Mutations in a minibinder modeled against an alligator Myb/SANT-like protein

The target is the Myb/SANT-like DNA-binding domain-containing protein of Alligator mississippiensis.

Target sequence: MSQKAKASSMELTPQEDDTFDACGHNWTQEELEDLINFWSEERIIDRLESRRNKPVYVEIAKGMQVRGHNRDWTQVYCKIKSLRSAFYRAKDANSF

Starting binder, 83 residues: EEEEEEGLSPEQRRARRVRRRVRRIVRRVAREAGLPQSVVLELKAAVIFMSVLARRGEMSEEEAEEMVLHLVRIVQRAAEEAQ

All structures and effects on binding are computed, and none has been tested experimentally.

The Q12L/V39D/E42D/M67R variant will presumably bind far more weakly than the starting design. Binder M67 lies against target F87, A90 and K91, whereas arginine keeps only K91 and probably repels it. Q12L removes a hydrogen bond to target D46, and E42D loses contact with target L12 and T13, so the damage may be shared.

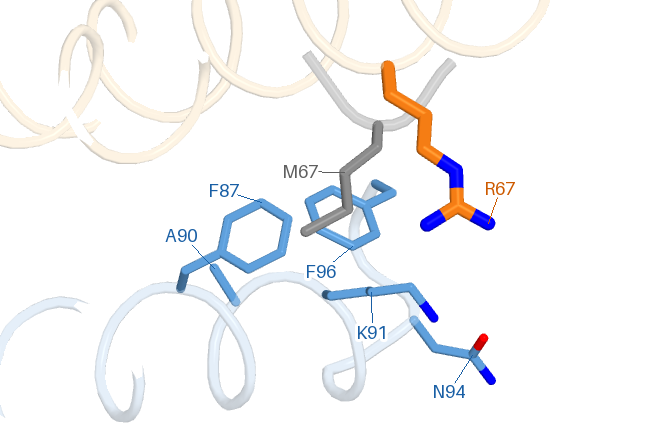
M67R near target F87, A90 and K91, with the old side chain gray, the new one orange and target residues blue. These views use one predicted model apiece and draw its polar contacts as dashes; the text follows the consensus of the predictions, so the two can differ.

For E3K/A45F, the predicted effect is detrimental. Binder A45 sits against target W39 and L83, and phenylalanine also reaches L32, L35 and I36. Binder R19 loses its packing against target S40, perhaps because the ring crowds the interface. E3K removes only a marginal contact with target E42.

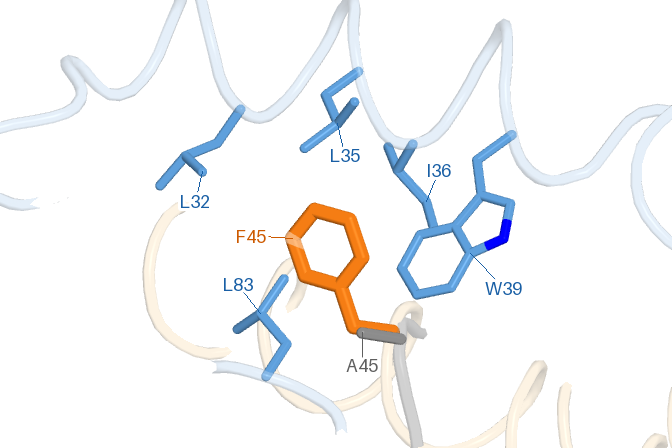
A45F among target L32, L35, I36, W39 and L83.

Here A46S/V75A keeps predicted binding about steady. Serine is small enough to retain the alanine's contact with target F87. V75A gives up target L12, and binder R19 no longer rests against target S40, both apparently at little cost. The starting design is retained.

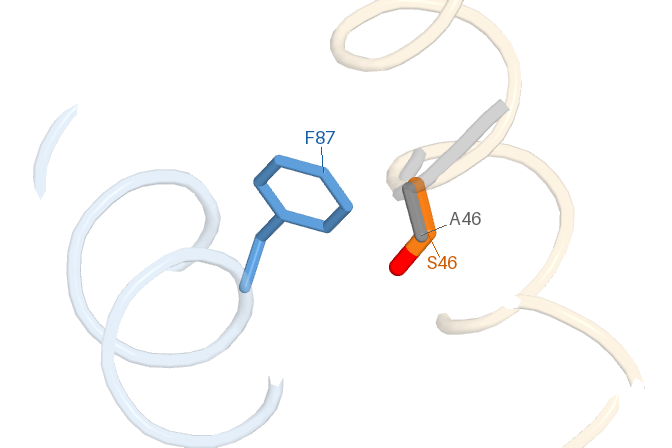
A46S beside target F87.

In the model, the E42T/A46V/I48M/A78E variant engages the target far less strongly than the starting design. V46 still meets target F87, and M48 still meets target W39, S40 and I45, but the binder shifts. The other two mutations lose target E11, L12 and T13, and binder R19 loses its hydrogen bond to the backbone of target S40.

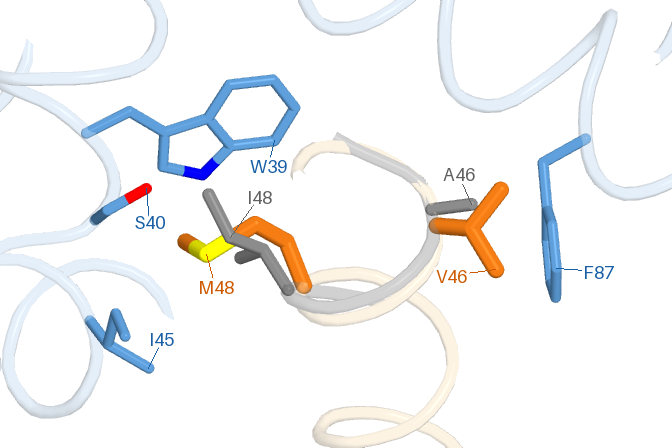
I48M and A46V against target W39, S40, I45 and F87.

The R19Y/A45R/R55V/A78Y variant is expected to bind far more weakly, and its placement on the target is uncertain. Arginine at binder position 45 would bring bulk and charge to hydrophobic target W39 and L83. R19Y and R55V also remove the side chains that formed salt bridges with target E42 and D46.

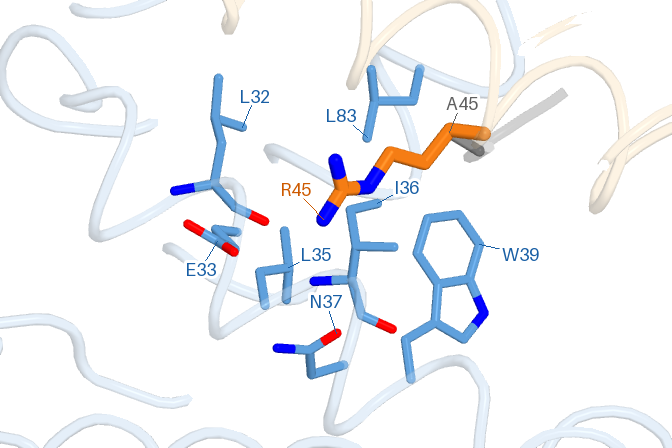
A45R laid onto the earlier design's pose, near target I36, W39 and L83.

The computed effect of L41I/R56Y is unfavorable. Isoleucine keeps the leucine's contacts with target L32, E33 and I36 and adds Q29. Tyrosine cannot maintain the salt bridge from binder R56 to target E49, and binder R19 disengages from target S40. These losses plausibly outweigh the added packing.

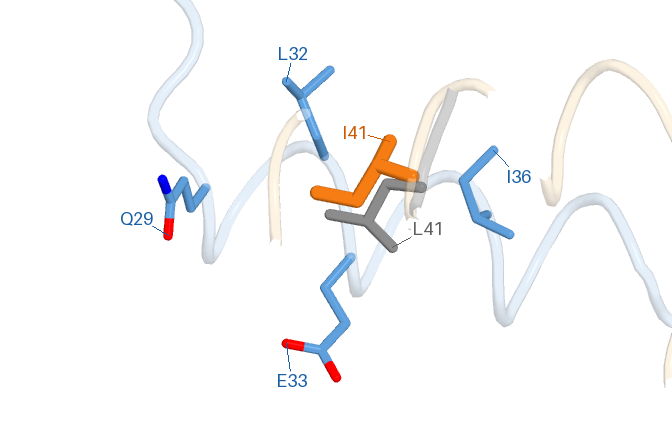
L41I beside target Q29, L32, E33 and I36.

E42D/R55E sharply lowers predicted binding and leaves no reliable model of the complex. Binder R55 pairs with target D46 and lies against E49, so glutamate would probably be repelled by both. E42D shortens the side chain that reached target L12 and T13.

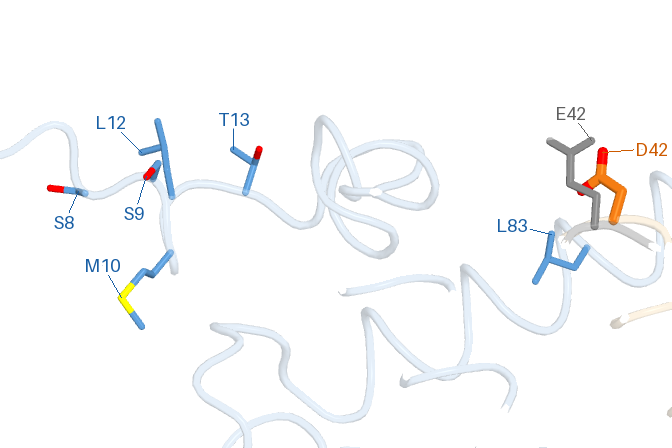
E42D near target L12, T13 and L83.

The R31E/V39T/F49M/L71F variant is modeled to engage the target more strongly than the starting design. In the binder's second helix, flexible M49 keeps target W39, R84 and F87 and exchanges L83 for Y88. In the third, F71 turns glancing contacts with target F87 and A90 into steady ones. Neither E31 nor T39 holds a contact, so the gain probably arises around target F87, despite some lost packing elsewhere. This becomes the best design so far, and all four mutations carry forward.

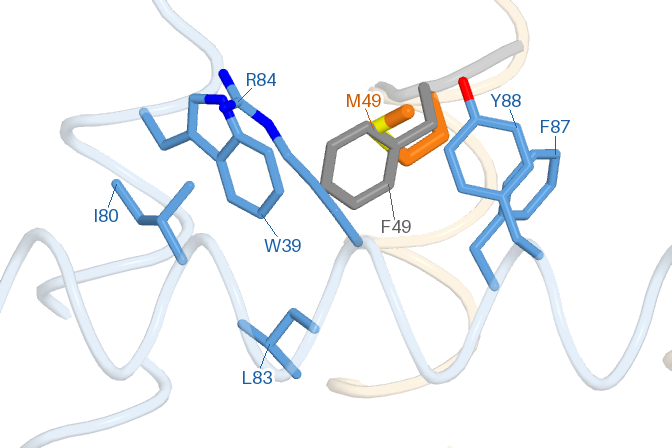
F49M among target W39, L83, R84, F87 and Y88.

The S38A/M50R/I74M/E81Q variant will presumably bind far more weakly than the best design so far, and it cannot be positioned with confidence. Binder M50 rests on target F87, with K91 nearby, a setting likely to disfavor a positive charge. The other three positions had little or no target contact.

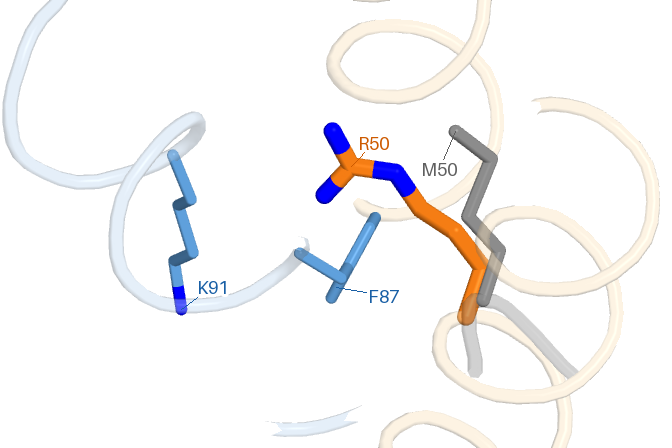
M50R near target F87 and K91.

For R55L/H70E, the predicted effect is beneficial. L55 gives up the salt bridge to target D46 and lies along E49, while E70 trades a hydrogen bond to target N94 for contact with F96. Binder R56 gains a hydrogen bond to target Y88, which may offset its new proximity to positively charged target R84. Neither mutation can be credited alone, and both carry forward into the new best design so far.

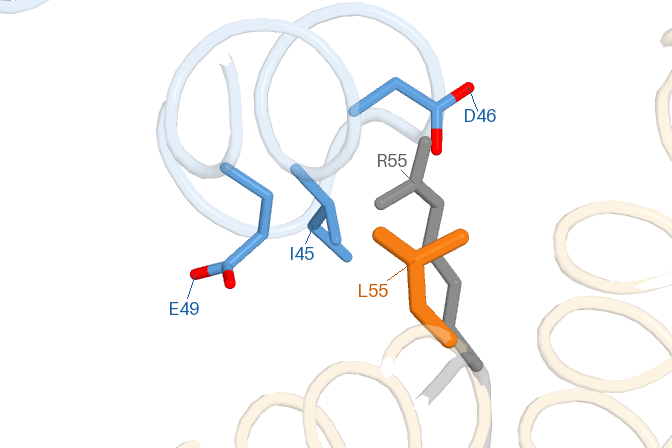
R55L beside target I45, D46 and E49.

R16H/M49R/E70Q/F71L greatly lowers predicted binding, and the binder's placement becomes uncertain. M49R would put a charge among target W39, F87 and Y88, close to like-charged R84. R16H removes the arginine that pairs with target E42, F71L reverses an earlier mutation, and E70Q alters the residue touching target F96.

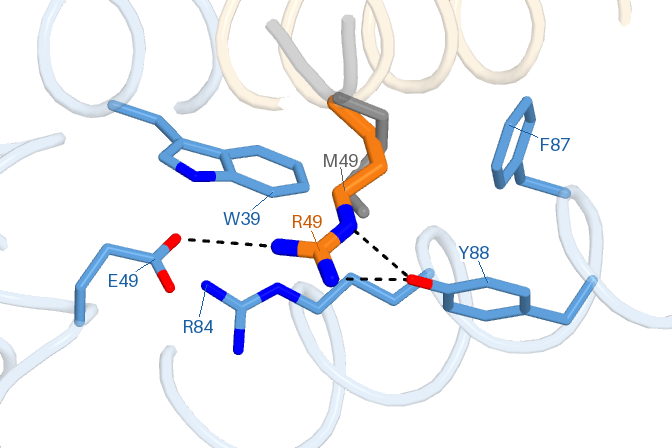
M49R among target W39, R84, F87 and Y88.

In the model, R16Y/Q37L/V52I/V72I engages the target less strongly than the best design so far. I52 meets target E49 as valine did, L37 settles against target Q29, and I72 makes no lasting contact. The likeliest cost is the salt bridge from binder R16 to target E42, which tyrosine cannot form.

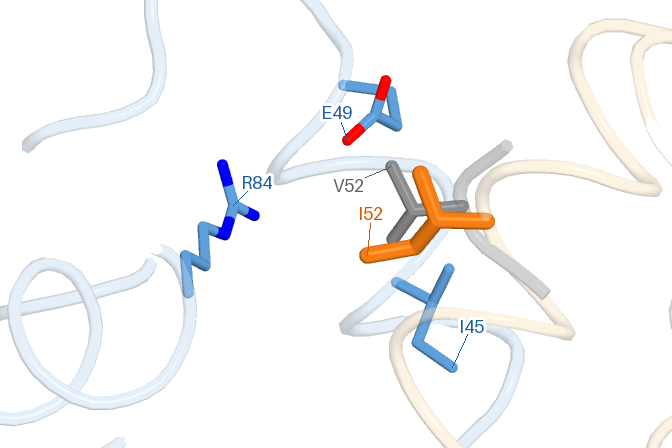
V52I near target I45, E49 and R84.

The R16Y/E42F variant is also expected to bind more weakly. Binder E42 has no steady partner at this stage, and phenylalanine reaches target L12 and A90. However, Y16 touches target E42 without a salt bridge, and binder L53 and R56 both lose target Y88. The new hydrophobic contact apparently fails to compensate.

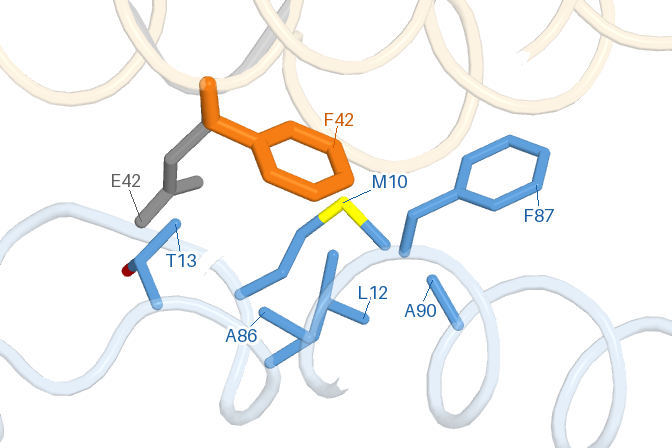
E42F near target L12, F87 and A90, with the old binder laid onto the new pose.

The computed effect of Q12E/R16A/K44R/M67I is strongly detrimental. R44 keeps target I36 and adds a hydrogen bond to N37. However, Q12E replaces a hydrogen bond to target D46 with a like-charge encounter, R16A removes the salt bridge to target E42, and M67I loses target F87. Together, these plausibly overwhelm any benefit.

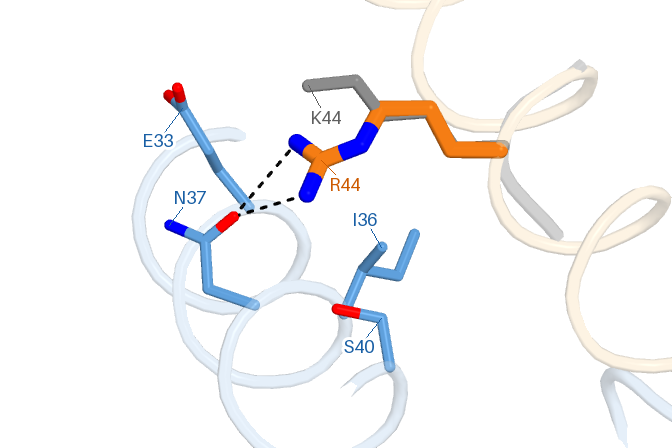
K44R near target I36 and N37, with the old binder laid onto the new pose.

Q37M/L53M/L55Y/E70D markedly lowers predicted binding. M53 keeps target F87 but exchanges Y88 for K91, and the shorter D70 loses target F96. Y55 still meets target E49, and M37 gains target Q29. Binder R19 and R56 lose their hydrogen bonds to target S40 and Y88, suggesting a wider disturbance.

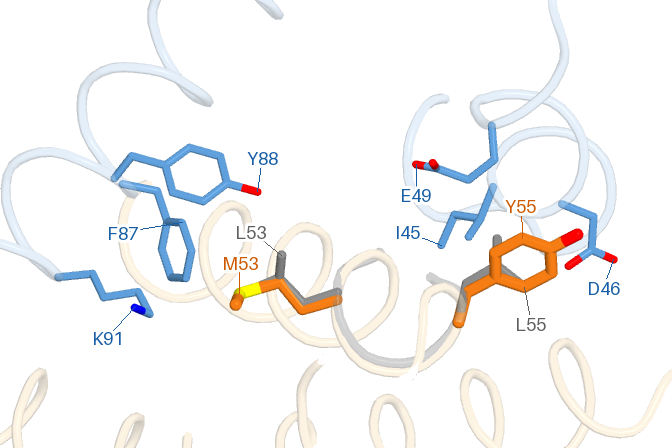
L53M and L55Y near target E49, F87, Y88 and K91.

The Q37E/L55R variant is modeled to engage the target less strongly than the best design so far. Arginine restores the salt bridge to target D46, but binder V52 loses target E49 and binder R56 loses its bond to target Y88. This mirrors the earlier R55L variant and suggests that leucine suits R56 better. E37 also approaches like-charged target E33, so the cause is not isolated.

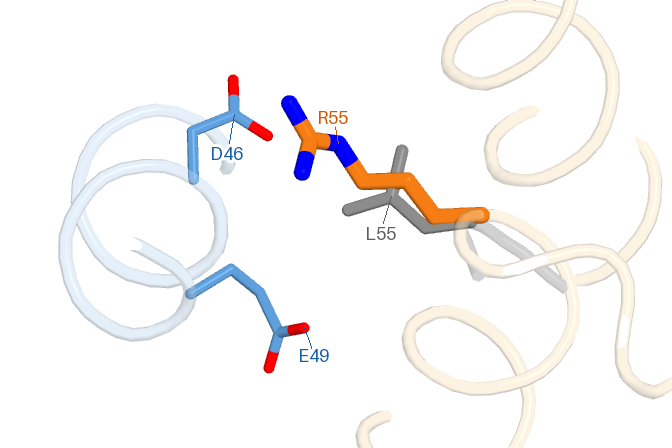
L55R near target D46 and E49, with the old binder laid onto the new pose.

The L41Y/S51R/L53M/R73K variant will presumably bind on par with the best design so far. Y41 gives up target I36 but hydrogen-bonds to the backbone of Q29, and R51 forms salt bridges with target E42 and D46. M53 again exchanges target Y88 for K91, while K73 has no steady partner. Binder Q12 and R19 lose their hydrogen bonds to target D46 and S40, so gains and losses may cancel. The variant is not kept.

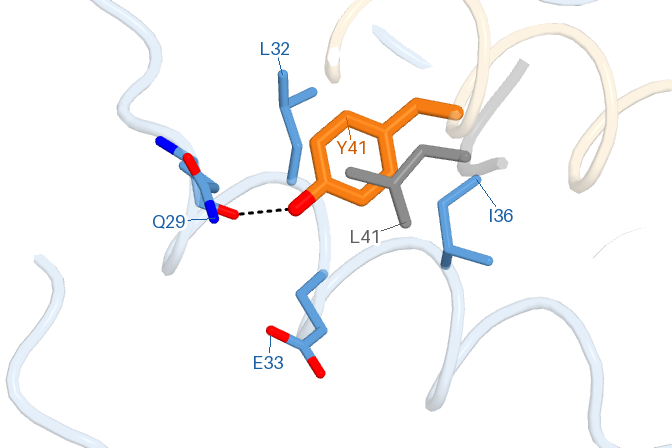
L41Y beside target Q29, L32, E33 and I36.

The best design overall carries R31E, V39T, F49M, R55L, H70E and L71F. Its interface is modeled with confidence, and it is predicted to bind more strongly than the starting design.

Final sequence: EEEEEEGLSPEQRRARRVRRRVRRIVRRVAEEAGLPQSTVLELKAAVIMMSVLALRGEMSEEEAEEMVLEFVRIVQRAAEEAQ

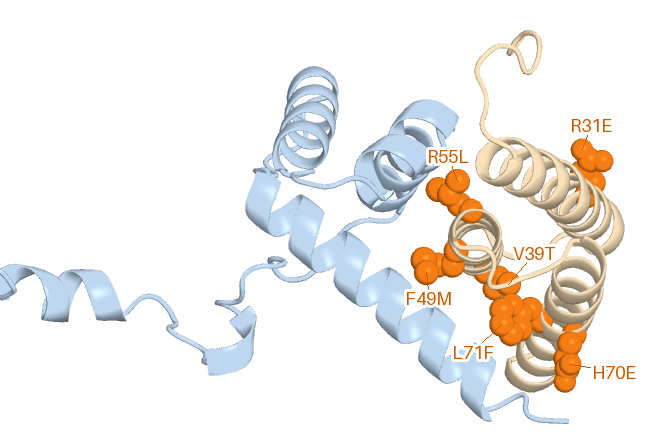
The final complex, with the target pale blue, the binder pale orange and side chains that differ from the start shown as orange spheres.

The predictions favor a hydrophobic binder face over target I36, W39, F87 and Y88. Binder L41 and I48 cover the first two residues, while A46, M49, M50, L53, M67 and F71 surround F87. Alanine is favored at binder position 45, and serine is tolerated at 46. At the edges, the predictions favor binder R16 and R19 against target E42, Q12 against target D46, and R56 between target E49 and Y88, with L55 beside it and E70 reaching target F96.

They disfavor arginine at binder positions 45, 49, 50 and 67, acidic residues facing target E33, D46 or E49, and replacement of binder R16. Because every variant combines mutations, these preferences are inferences. An added contact or salt bridge does not by itself improve predicted binding, particularly when established contacts are lost elsewhere.